User: How can a small helical protein grip a surface where greasy side chains sit among acidic ones? Covering the first sheds water, but burying the second without partners is costly. The site is on a CdiI immunity protein domain-containing protein from Enterobacterales, and the binder is a 93-residue minibinder.

Target: MAPQTPNLGTLVRVFFGQDCDLFGESVEEILESYRDIENVMTVQKTVHEAQMFLGLYPDDTQLEFAFINLAEGEFSPTAWGYSTRTFLEKVIQTLRKDHG

Starting binder: SVIFKIVIRAVMLVAAQLGGEAADEFRQQMRQSPLMQSLQAAHEAGDDNIDLDEVLEELDELFGEVAKTMSPEQREMLAEALDQTRAAVRARQ

The two are predicted to dock like this:
């Protein structure tokens, strides 16, 4: 079952796609760029979508398969040394931080 | 520069929706455009003196030229991305 995750999809396919180094040199830096560029509502929705995604796929194999579909081949978290689960947790953690 | 990143967002959004070979061609056209080269140079130099009205005008011209080779569905997608980009750039004025 494919959840409705348009904002998470934009994050993954756009910010972590080709030329993602233009947004930052680490997962956290790229996420900070996303938080800076997108409005507060979009960022909050992205966090909720990531939380929903983790909740829907408690099994790591199912989570990885669902994430591959979401990413549409544009991004694999292993390129940055993350599993799918740890990547989504980093998304939630970083995007929930106060931005000054 | 945030403006450079906003424009890159627009390019990557359109490319993601085009997919495949069309996406590769679009990325290449954008990379070679004078607008993108100018914004990237300013970004690398840490130059925050960017004329936002000029950027928007050049974006309109660039996207308008690219639209000539697109299907009606792709043009609609491009127009939406451009509208979002204009809104984001104007929010920085």
């Amino acid at each position: 079952m494919a959840p409705q995750t348009p904002n998470l999809g934009t994050l993954v396919r756009v910010f972590f796609g080709q030329d993602c180094d233009l947004f930052g040199e680490s997962v956290e830096e790229i996420l900070e760029s996303y938080r800076d560029i997108e409005n507060v509502m979009t960022v909050q929705k992205t966090v909720h979508e990531a939380q929903m995604f983790l909740g829907l796929y408690p099994d790591d194999t199912q989570l990885e398969f669902a994430f591959i579909n979401l990413a549409e081949g544009e991004f694999s978290p292993t390129a940055w040394g993350y599993s799918t689960r740890t990547f989504l947790e980093k998304v939630i953690q970083t995007l929930r931080k106060d931005h000054g | 520069s945030v403006i450079f990143k906003i424009v890159i967002r627009a390019v990557m959004l359109v490319a993601a929706q085009l997919g495949g070979e069309a996406a590769d061609e679009f990325r290449q056209q954008m990379r070679q455009s004078p607008l993108m080269q100018s914004l990237q140079a300013a970004h690398e130099a840490g130059d925050d003196n960017i004329d936002l009205d000029e950027v928007l005008e050049e974006l309109d011209e660039l996207f308008g030229e690219v639209a000539k080779t697109m299907s009606p569905e792709q043009r609609e997608m491009l127009a939406e991305a451009l509208d979002q980009t204009r809104a984001a750039v104007r929010a920085r004025q």

Advisor: The binder has to match both shape and charge. All structures and outcomes here are predicted by computation, not measured. Each mutant is compared with the baseline, meaning the best design so far.

User: Binder Arg9, in helix 1, lies against target Phe15 and forms a salt bridge with target Glu38. Would Arg9Tyr help or hurt the interaction?

Advisor: Hurt, by prediction. The mutant has no reliable placement, so its contacts are unknown. Tyrosine cannot supply the positive charge, which may matter in this starting interface.

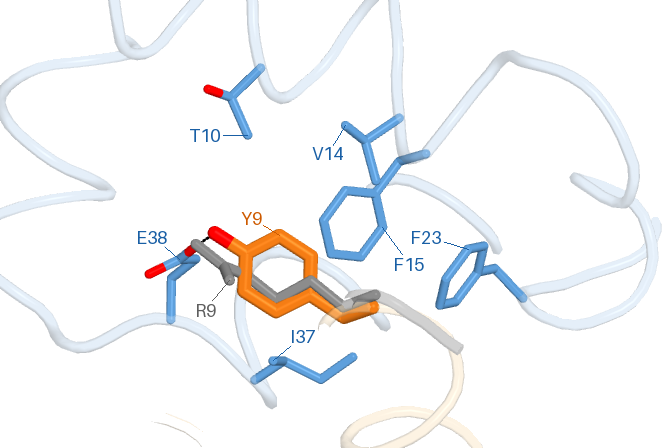
Arg9Tyr, with the old side chain gray, the new one orange, and target residues including Phe15 and Glu38 blue. Throughout, dashed lines are the polar contacts of just the one model drawn; the text follows the consensus of the predictions, so the two can differ.

User: Would Arg9Tyr with Gln28Ala, at a helix 2 position lacking steady target contact, likely compromise the binder's hold?

Advisor: Yes, the predicted hold is far weaker. No dependable bound structure emerges, and the contacts do not explain what Gln28 might contribute.

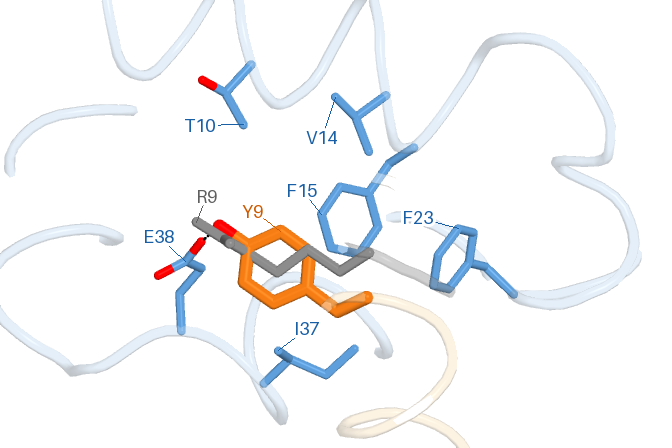
Arg9Tyr in the double mutant, near target Phe15, Ile37 and Glu38.

User: Binder Leu13, in helix 1, just grazes target Val14. Is the binder improved by Arg9Tyr with Leu13Lys?

Advisor: It appears not; predicted binding worsens. The docking is uncertain. A charge beside a nonpolar valine could be unfavorable, but Arg9Tyr is already harmful alone here.

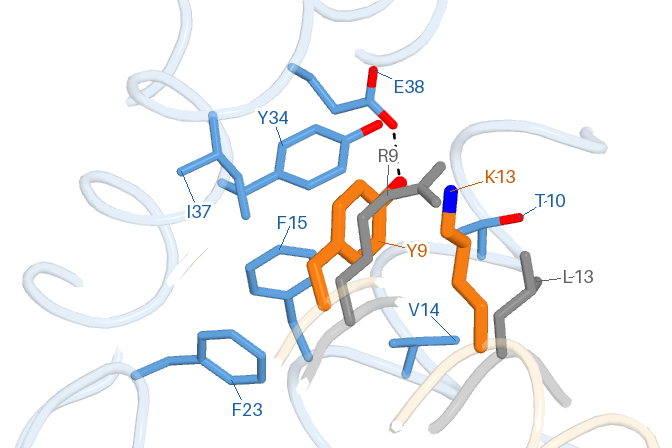
Arg9Tyr and Leu13Lys near target Val14, Phe15 and Glu38.

User: Binder Ile8 rests against target Leu22 and Phe23, while binder Ala42, in helix 3, has no consistent partner. What happens to affinity with Ile8Ala, Arg9Tyr and Ala42Lys?

Advisor: Predicted affinity falls sharply, so the starting design remains the baseline. The binder finds no convincing position. Losing nonpolar bulk and a salt bridge together may be too much, though the blame cannot be divided.

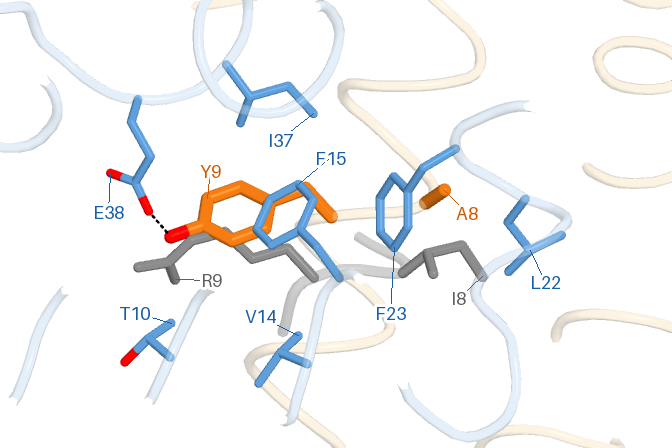
Arg9Tyr and Ile8Ala near target Leu22, Phe23 and Glu38.

User: Would Leu13Tyr, enlarging the residue that grazes target Val14, help or hurt?

Advisor: Help, the predictions say, and this mutant becomes the baseline. Tyr13 settles against Val14, and binder Arg27 gains a hydrogen bond to target Gln18. The larger ring probably covers nonpolar surface that leucine hardly reaches in the starting design.

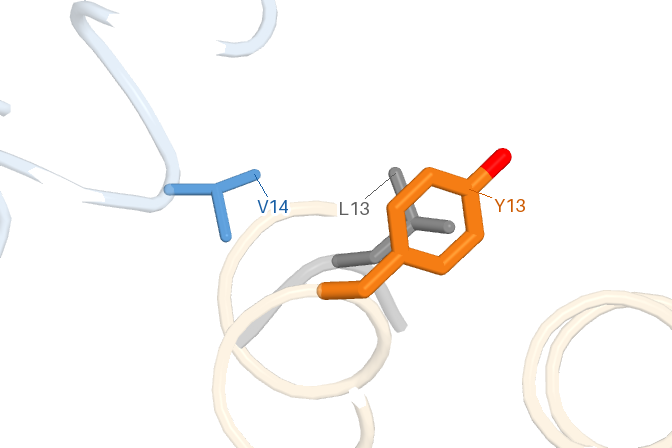
Leu13Tyr beside target Val14.

User: Binder Met12, in helix 1, touches target Asp19, and binder Arg92, in helix 5, hydrogen-bonds to the backbone of target Asp36. Would Met12Tyr with Arg92Lys likely compromise the hold?

Advisor: Unlikely; the hold is predicted to tighten, and both substitutions carry forward. Tyr12 lies against target Gln18 and Asp19 and hydrogen-bonds to the latter, while Lys92 keeps the backbone bond. A hydroxyl partner for the carboxylate is a plausible benefit, but this pair alone cannot assign credit.

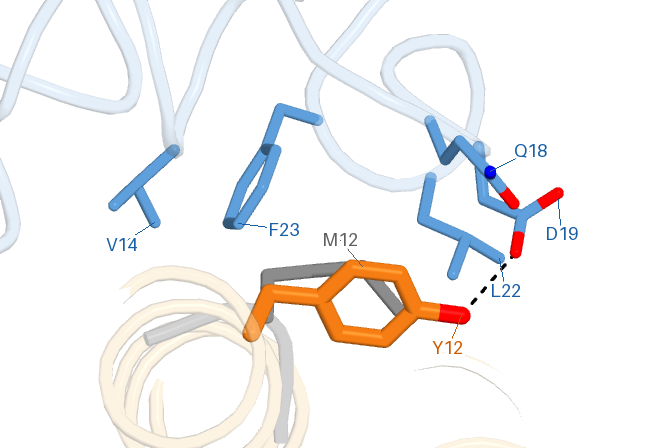
Met12Tyr near target Gln18 and Asp19.

User: In helix 5, binder Ala88 skims target Ile37, and binder Lys92 holds that backbone bond. Is the binder improved by Ala88Trp with Lys92Met?

Advisor: It appears not; modelled binding is much worse, with no trustworthy arrangement of the complex. Methionine's side chain cannot donate the hydrogen bond, and tryptophan may crowd Ile37. Either could be responsible.

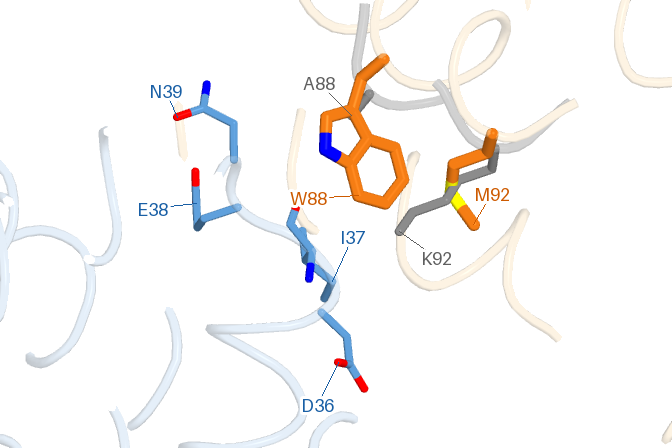
Ala88Trp and Lys92Met near target Asp36 and Ile37.

User: Along helix 1, Ile8 meets target Leu22 and Phe23, Tyr13 covers target Val14, and Ala16 only brushes that valine. What happens to affinity with Ile8Ala, Tyr13Leu and Ala16Tyr?

Advisor: Computed affinity drops steeply. Ala8 retains Phe23 but loses Leu22, Leu13 still meets Val14, and binder Arg9 loses contact with target Ile37. Tyr16 hydrogen-bonds to target Arg13 and Glu72 and touches target Glu74. Thinner nonpolar packing may outweigh those new bonds, although no substitution is isolated.

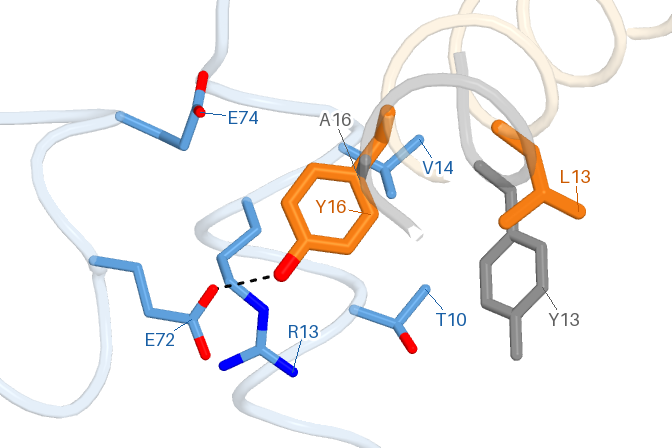
Ala16Tyr and Tyr13Leu near target Arg13, Val14 and Glu72.

User: Baseline Arg9 touches target Phe15, Phe23 and Ile37 and pairs with Glu38, while binder Ile8 and Lys92 keep their earlier partners. Would Ile8Ala, Arg9Tyr and Lys92Arg together help or hurt?

Advisor: Hurt, and badly, in the prediction. The binding geometry is unresolved. This mutant shares Ile8Ala and Arg9Tyr with an earlier poor one, suggesting that these backgrounds tolerate the pair badly.

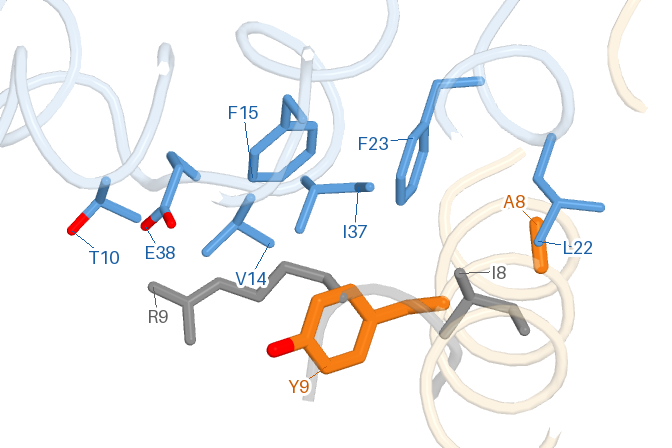
Arg9Tyr and Ile8Ala near target Phe15, Leu22 and Phe23.

User: Binder Lys5, in helix 1, lies along target Phe23 and Ile37 and hydrogen-bonds to Ser33. Binder Arg31, in helix 2, forms a salt bridge with target Asp19. Would Lys5Ile with Arg31Ile likely compromise the hold?

Advisor: Yes, a severe loss is predicted, and the binder cannot be placed with confidence. Isoleucine makes neither polar interaction, and removing two positive charges probably reduces attraction to this acidic site.

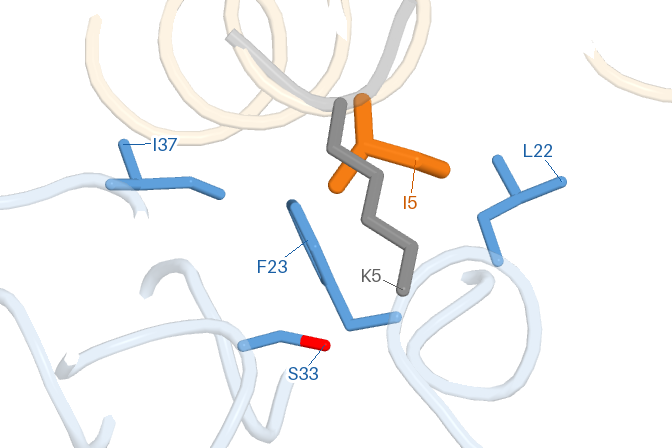
Lys5Ile, laid onto the baseline's pose, near target Phe23, Ser33 and Ile37.

User: Is the binder improved by Lys92Arg alone, where lysine bonds to the backbone of target Asp36?

Advisor: It appears so; predicted binding strengthens, and Arg92 joins the baseline. It bonds to the same backbone, so the contacts do not explain the gain, though arginine's broader donor group may offer better geometry. The result also points to Met12Tyr as the helpful half of the earlier pair.

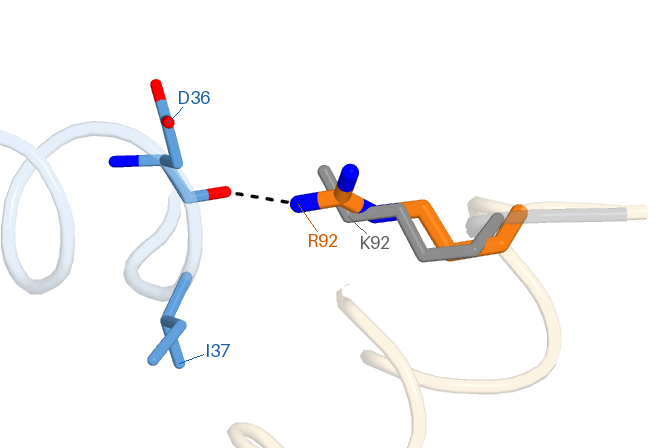
Lys92Arg near target Asp36 and Ile37.

User: Binder Ile8 contacts target Leu22 and Phe23, binder Tyr12 engages target Gln18 and Asp19, and binder Ala16 brushes target Val14. What happens to affinity with Ile8Ala, Tyr12Ala and Ala16Tyr?

Advisor: Predicted affinity rises, and all three enter the baseline. Ala8 reaches both Leu22 and Phe23, and Ala12 meets Val14 and Phe23. Tyr16 hydrogen-bonds to target Arg13 and Glu72 while resting against Arg13, Val14 and Glu74. Elsewhere in the binder, Val11 gains target Leu22 and Arg27 gains a salt bridge to target Asp19, while Phe4 and Ile6 lose their packing.

Two small residues may let helix 1 sit differently and take advantage of Tyr16. The earlier mutant containing Ile8Ala and Ala16Tyr differs at positions 12, 13 and 92, so the credit belongs to the combination in its setting.

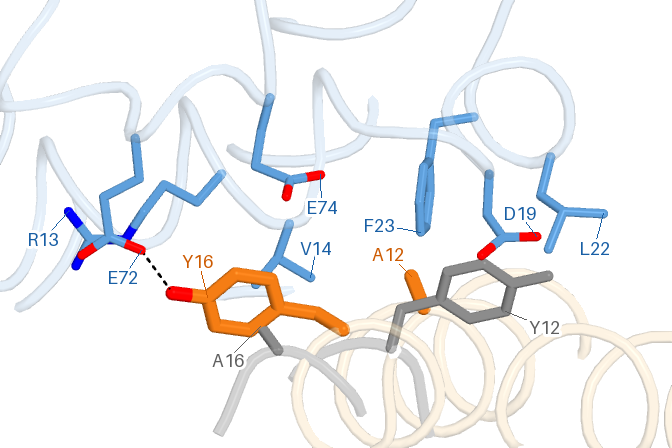
Tyr12Ala and Ala16Tyr near target Arg13, Val14, Phe23 and Glu72.

User: Binder Arg31 now forms salt bridges with target Asp19 and Asp21 and leans on Leu22. Would Arg31Met help or hurt?

Advisor: Neither, really; predicted binding is about the same, and Arg31 stays. Met31 makes only glancing contact with Leu22, and binder Val11 loses its packing there. The salt bridges seem dispensable, perhaps because binder Arg27 still partners Asp19.

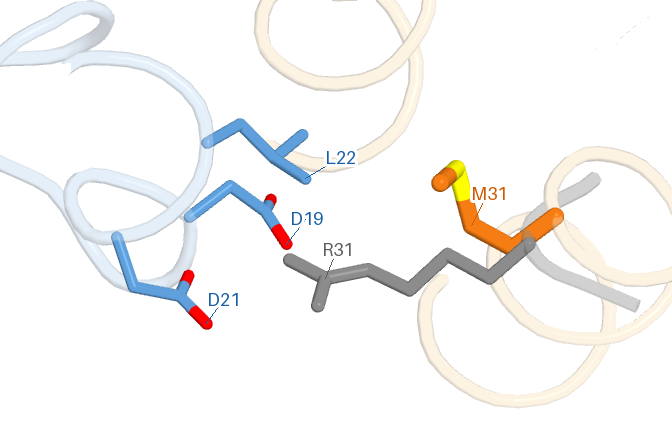
Arg31Met near target Asp19, Asp21 and Leu22.

User: Binder Arg27, in helix 2, lies across target Gln18 and Asp19, hydrogen-bonding to the first and pairing with the charge of the second. Would Arg27Tyr likely compromise the hold?

Advisor: Yes, the expected hold weakens greatly. Tyr27 touches target Asp19 and Leu22 and hydrogen-bonds to Asp21, but binder Arg31 also loses its bridge to Asp19. Covering that carboxylate without a countercharge is probably costly.

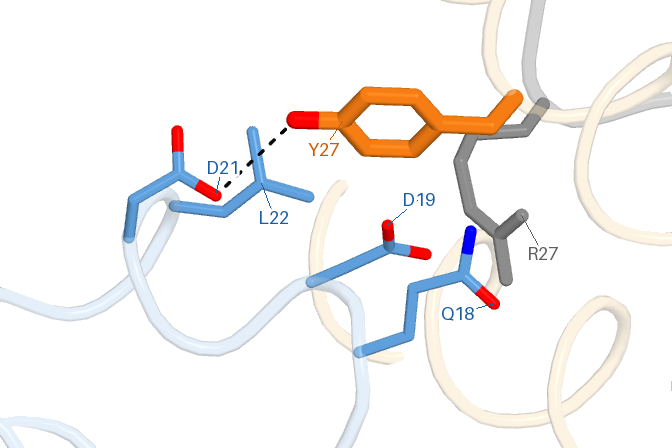
Arg27Tyr near target Gln18, Asp19, Asp21 and Leu22.

User: Is the binder improved by Arg27Leu, replacing the same arginine with a compact hydrocarbon?

Advisor: It appears not; computed binding is far worse. Leu27 still touches target Gln18 and Asp19, but without polar bonds. Binder Arg31 loses its Asp19 bridge, and both it and binder Val11 lose target Leu22. A new salt bridge from binder Lys5 to target Asp36 does not compensate. Simply filling the space at position 27 seems insufficient.

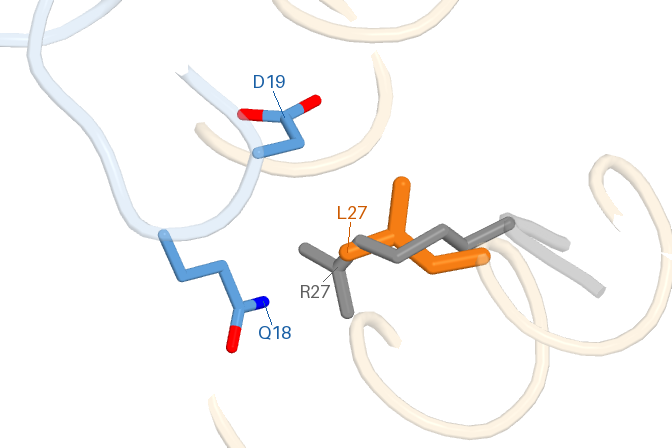
Arg27Leu near target Gln18 and Asp19.

User: Binder Ile6, in helix 1, scarcely reaches target Ile37, and binder Arg31 engages target Asp19, Asp21 and Leu22. What happens to affinity with Ile6Lys and Arg31His?

Advisor: Affinity is predicted to fall. Lys6 remains marginal, and His31 has no stable partner. Binder Val11 loses Leu22, and binder Arg92 loses its bond to target Asp36. Since methionine is tolerated at 31, losing that charge is unlikely to be the whole explanation.

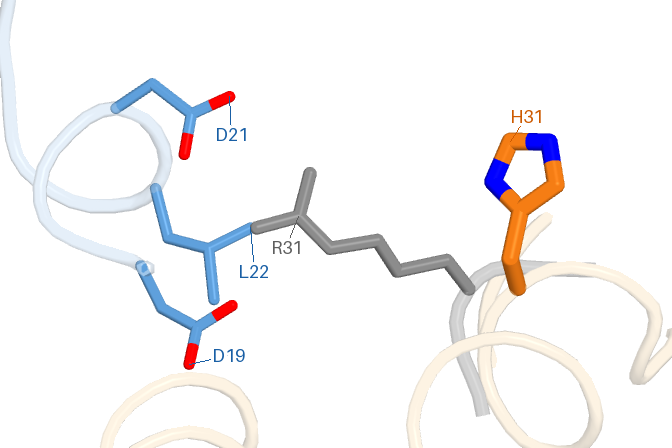
Arg31His near target Asp19, Asp21 and Leu22.

User: In the current baseline, Arg9 lies against target Phe15, Phe23, Ile37 and Glu38, with its salt bridge intact. Would Arg9Tyr help or hurt here?

Advisor: Neither, really, by prediction, so Arg9 remains. Tyr9 nestles among target Val14, Phe15, Phe23 and Ile37. The same substitution harms the starting design, so ring packing may replace the salt bridge only when the rest of the interface holds the binder in place.

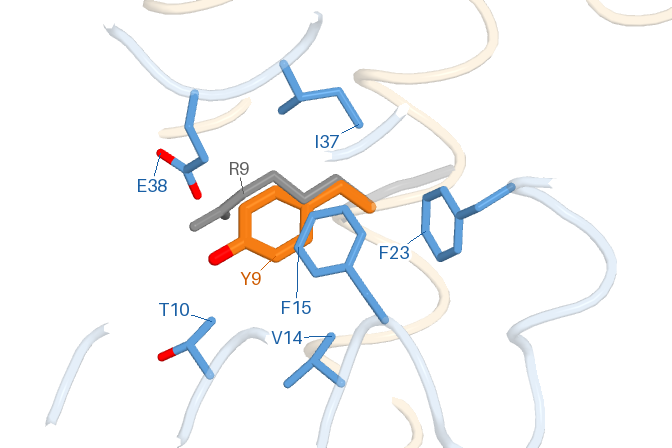
Arg9Tyr near target Val14, Phe15, Phe23 and Ile37.

User: Binder Ala12 sits against target Val14 and Phe23. Would Ala12Trp likely compromise the hold?

Advisor: Yes, the modelled hold is much weaker. Trp12 hydrogen-bonds to target Asp19 and the Gln18 backbone and touches Leu22. Binder Phe4 and Ile6 regain their packing, but binder Ala8 and Val11 lose Leu22, and binder Tyr16 loses target Glu74. Bulk may push helix 1 back toward its earlier seating, which accommodates Tyr12 alongside Ile8 but may suit Ala8 and Tyr16 poorly.

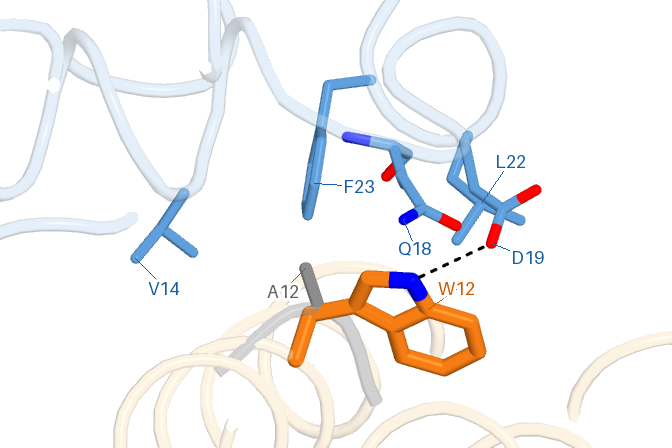
Ala12Trp near target Gln18, Asp19 and Leu22.

User: Binder Phe4, in helix 1, only skims target Leu22, while binder Arg27 bonds to target Gln18 and Asp19. Is the binder improved by Phe4Trp with Arg27Met?

Advisor: It appears not; predicted binding worsens. Trp4 rests on Leu22 and hydrogen-bonds to its backbone, and Met27 touches Asp19 and Leu22. Binder Lys5 gains a bridge to target Asp36, while binder Val11 loses Leu22. Given the other substitutions at 27, losing arginine is the likely cost, and the effect of Trp4 alone is unknown.

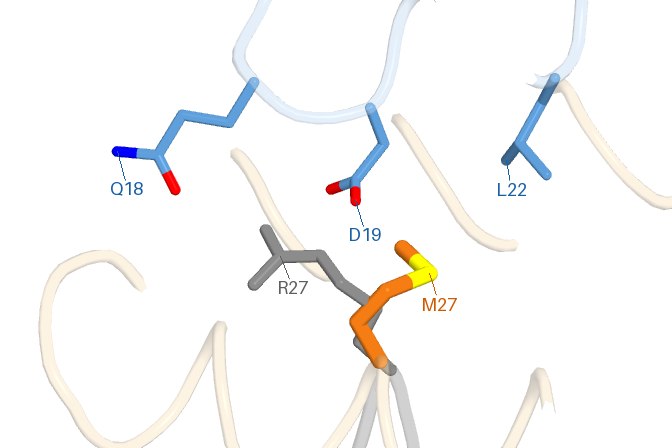
Arg27Met near target Gln18, Asp19 and Leu22.

User: Which design ranks highest overall?

Advisor: The one carrying Ile8Ala, Met12Ala, Leu13Tyr and Ala16Tyr relative to the start. It is predicted to bind far better than the starting design, with a confidently modelled interface.

Its sequence: SVIFKIVARAVAYVAYQLGGEAADEFRQQMRQSPLMQSLQAAHEAGDDNIDLDEVLEELDELFGEVAKTMSPEQREMLAEALDQTRAAVRARQ

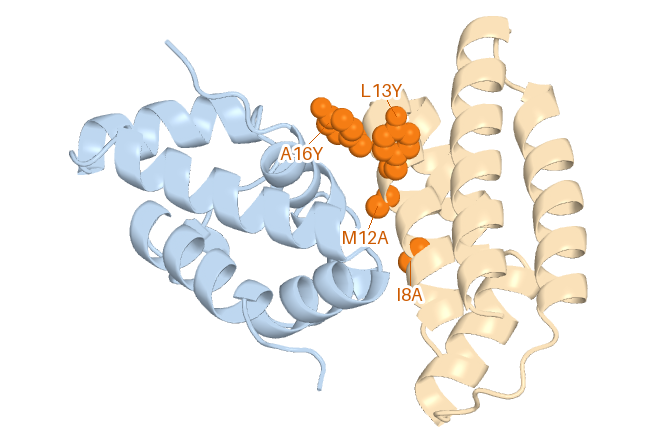
The whole complex, with the target pale blue, the binder pale orange, and side chains that differ from the start as orange spheres.

User: What does this target want from a binder?

Advisor: The predictions favor a helix fitted closely over target Val14, Leu22 and Phe23. On the binder, that means alanines at 8 and 12 in combination with tyrosines at 13 and 16, with Val11 alongside. Tyr13 covers target Val14, and Tyr16 reaches target Arg13 and Glu72.

Around that patch, they favor long, positively charged hydrogen-bond donors. Binder Arg27, facing target Gln18 and Asp19, has the clearest support, and arginine is preferred to lysine at 92, against the backbone of target Asp36. Binder Lys5 bonds to target Ser33 and the backbone of Leu22 and Phe23, though its contribution is never isolated. In the best design, position 9 accepts arginine or tyrosine, and position 31 accepts arginine or methionine.

They disfavor uncharged replacements at 27, tryptophan at 12 in that design, and the pairs Lys5Ile with Arg31Ile and Ala88Trp with Lys92Met. Shrinking position 8 or removing the charge at 9 needs judging in context, because the predicted result depends on the residues around it.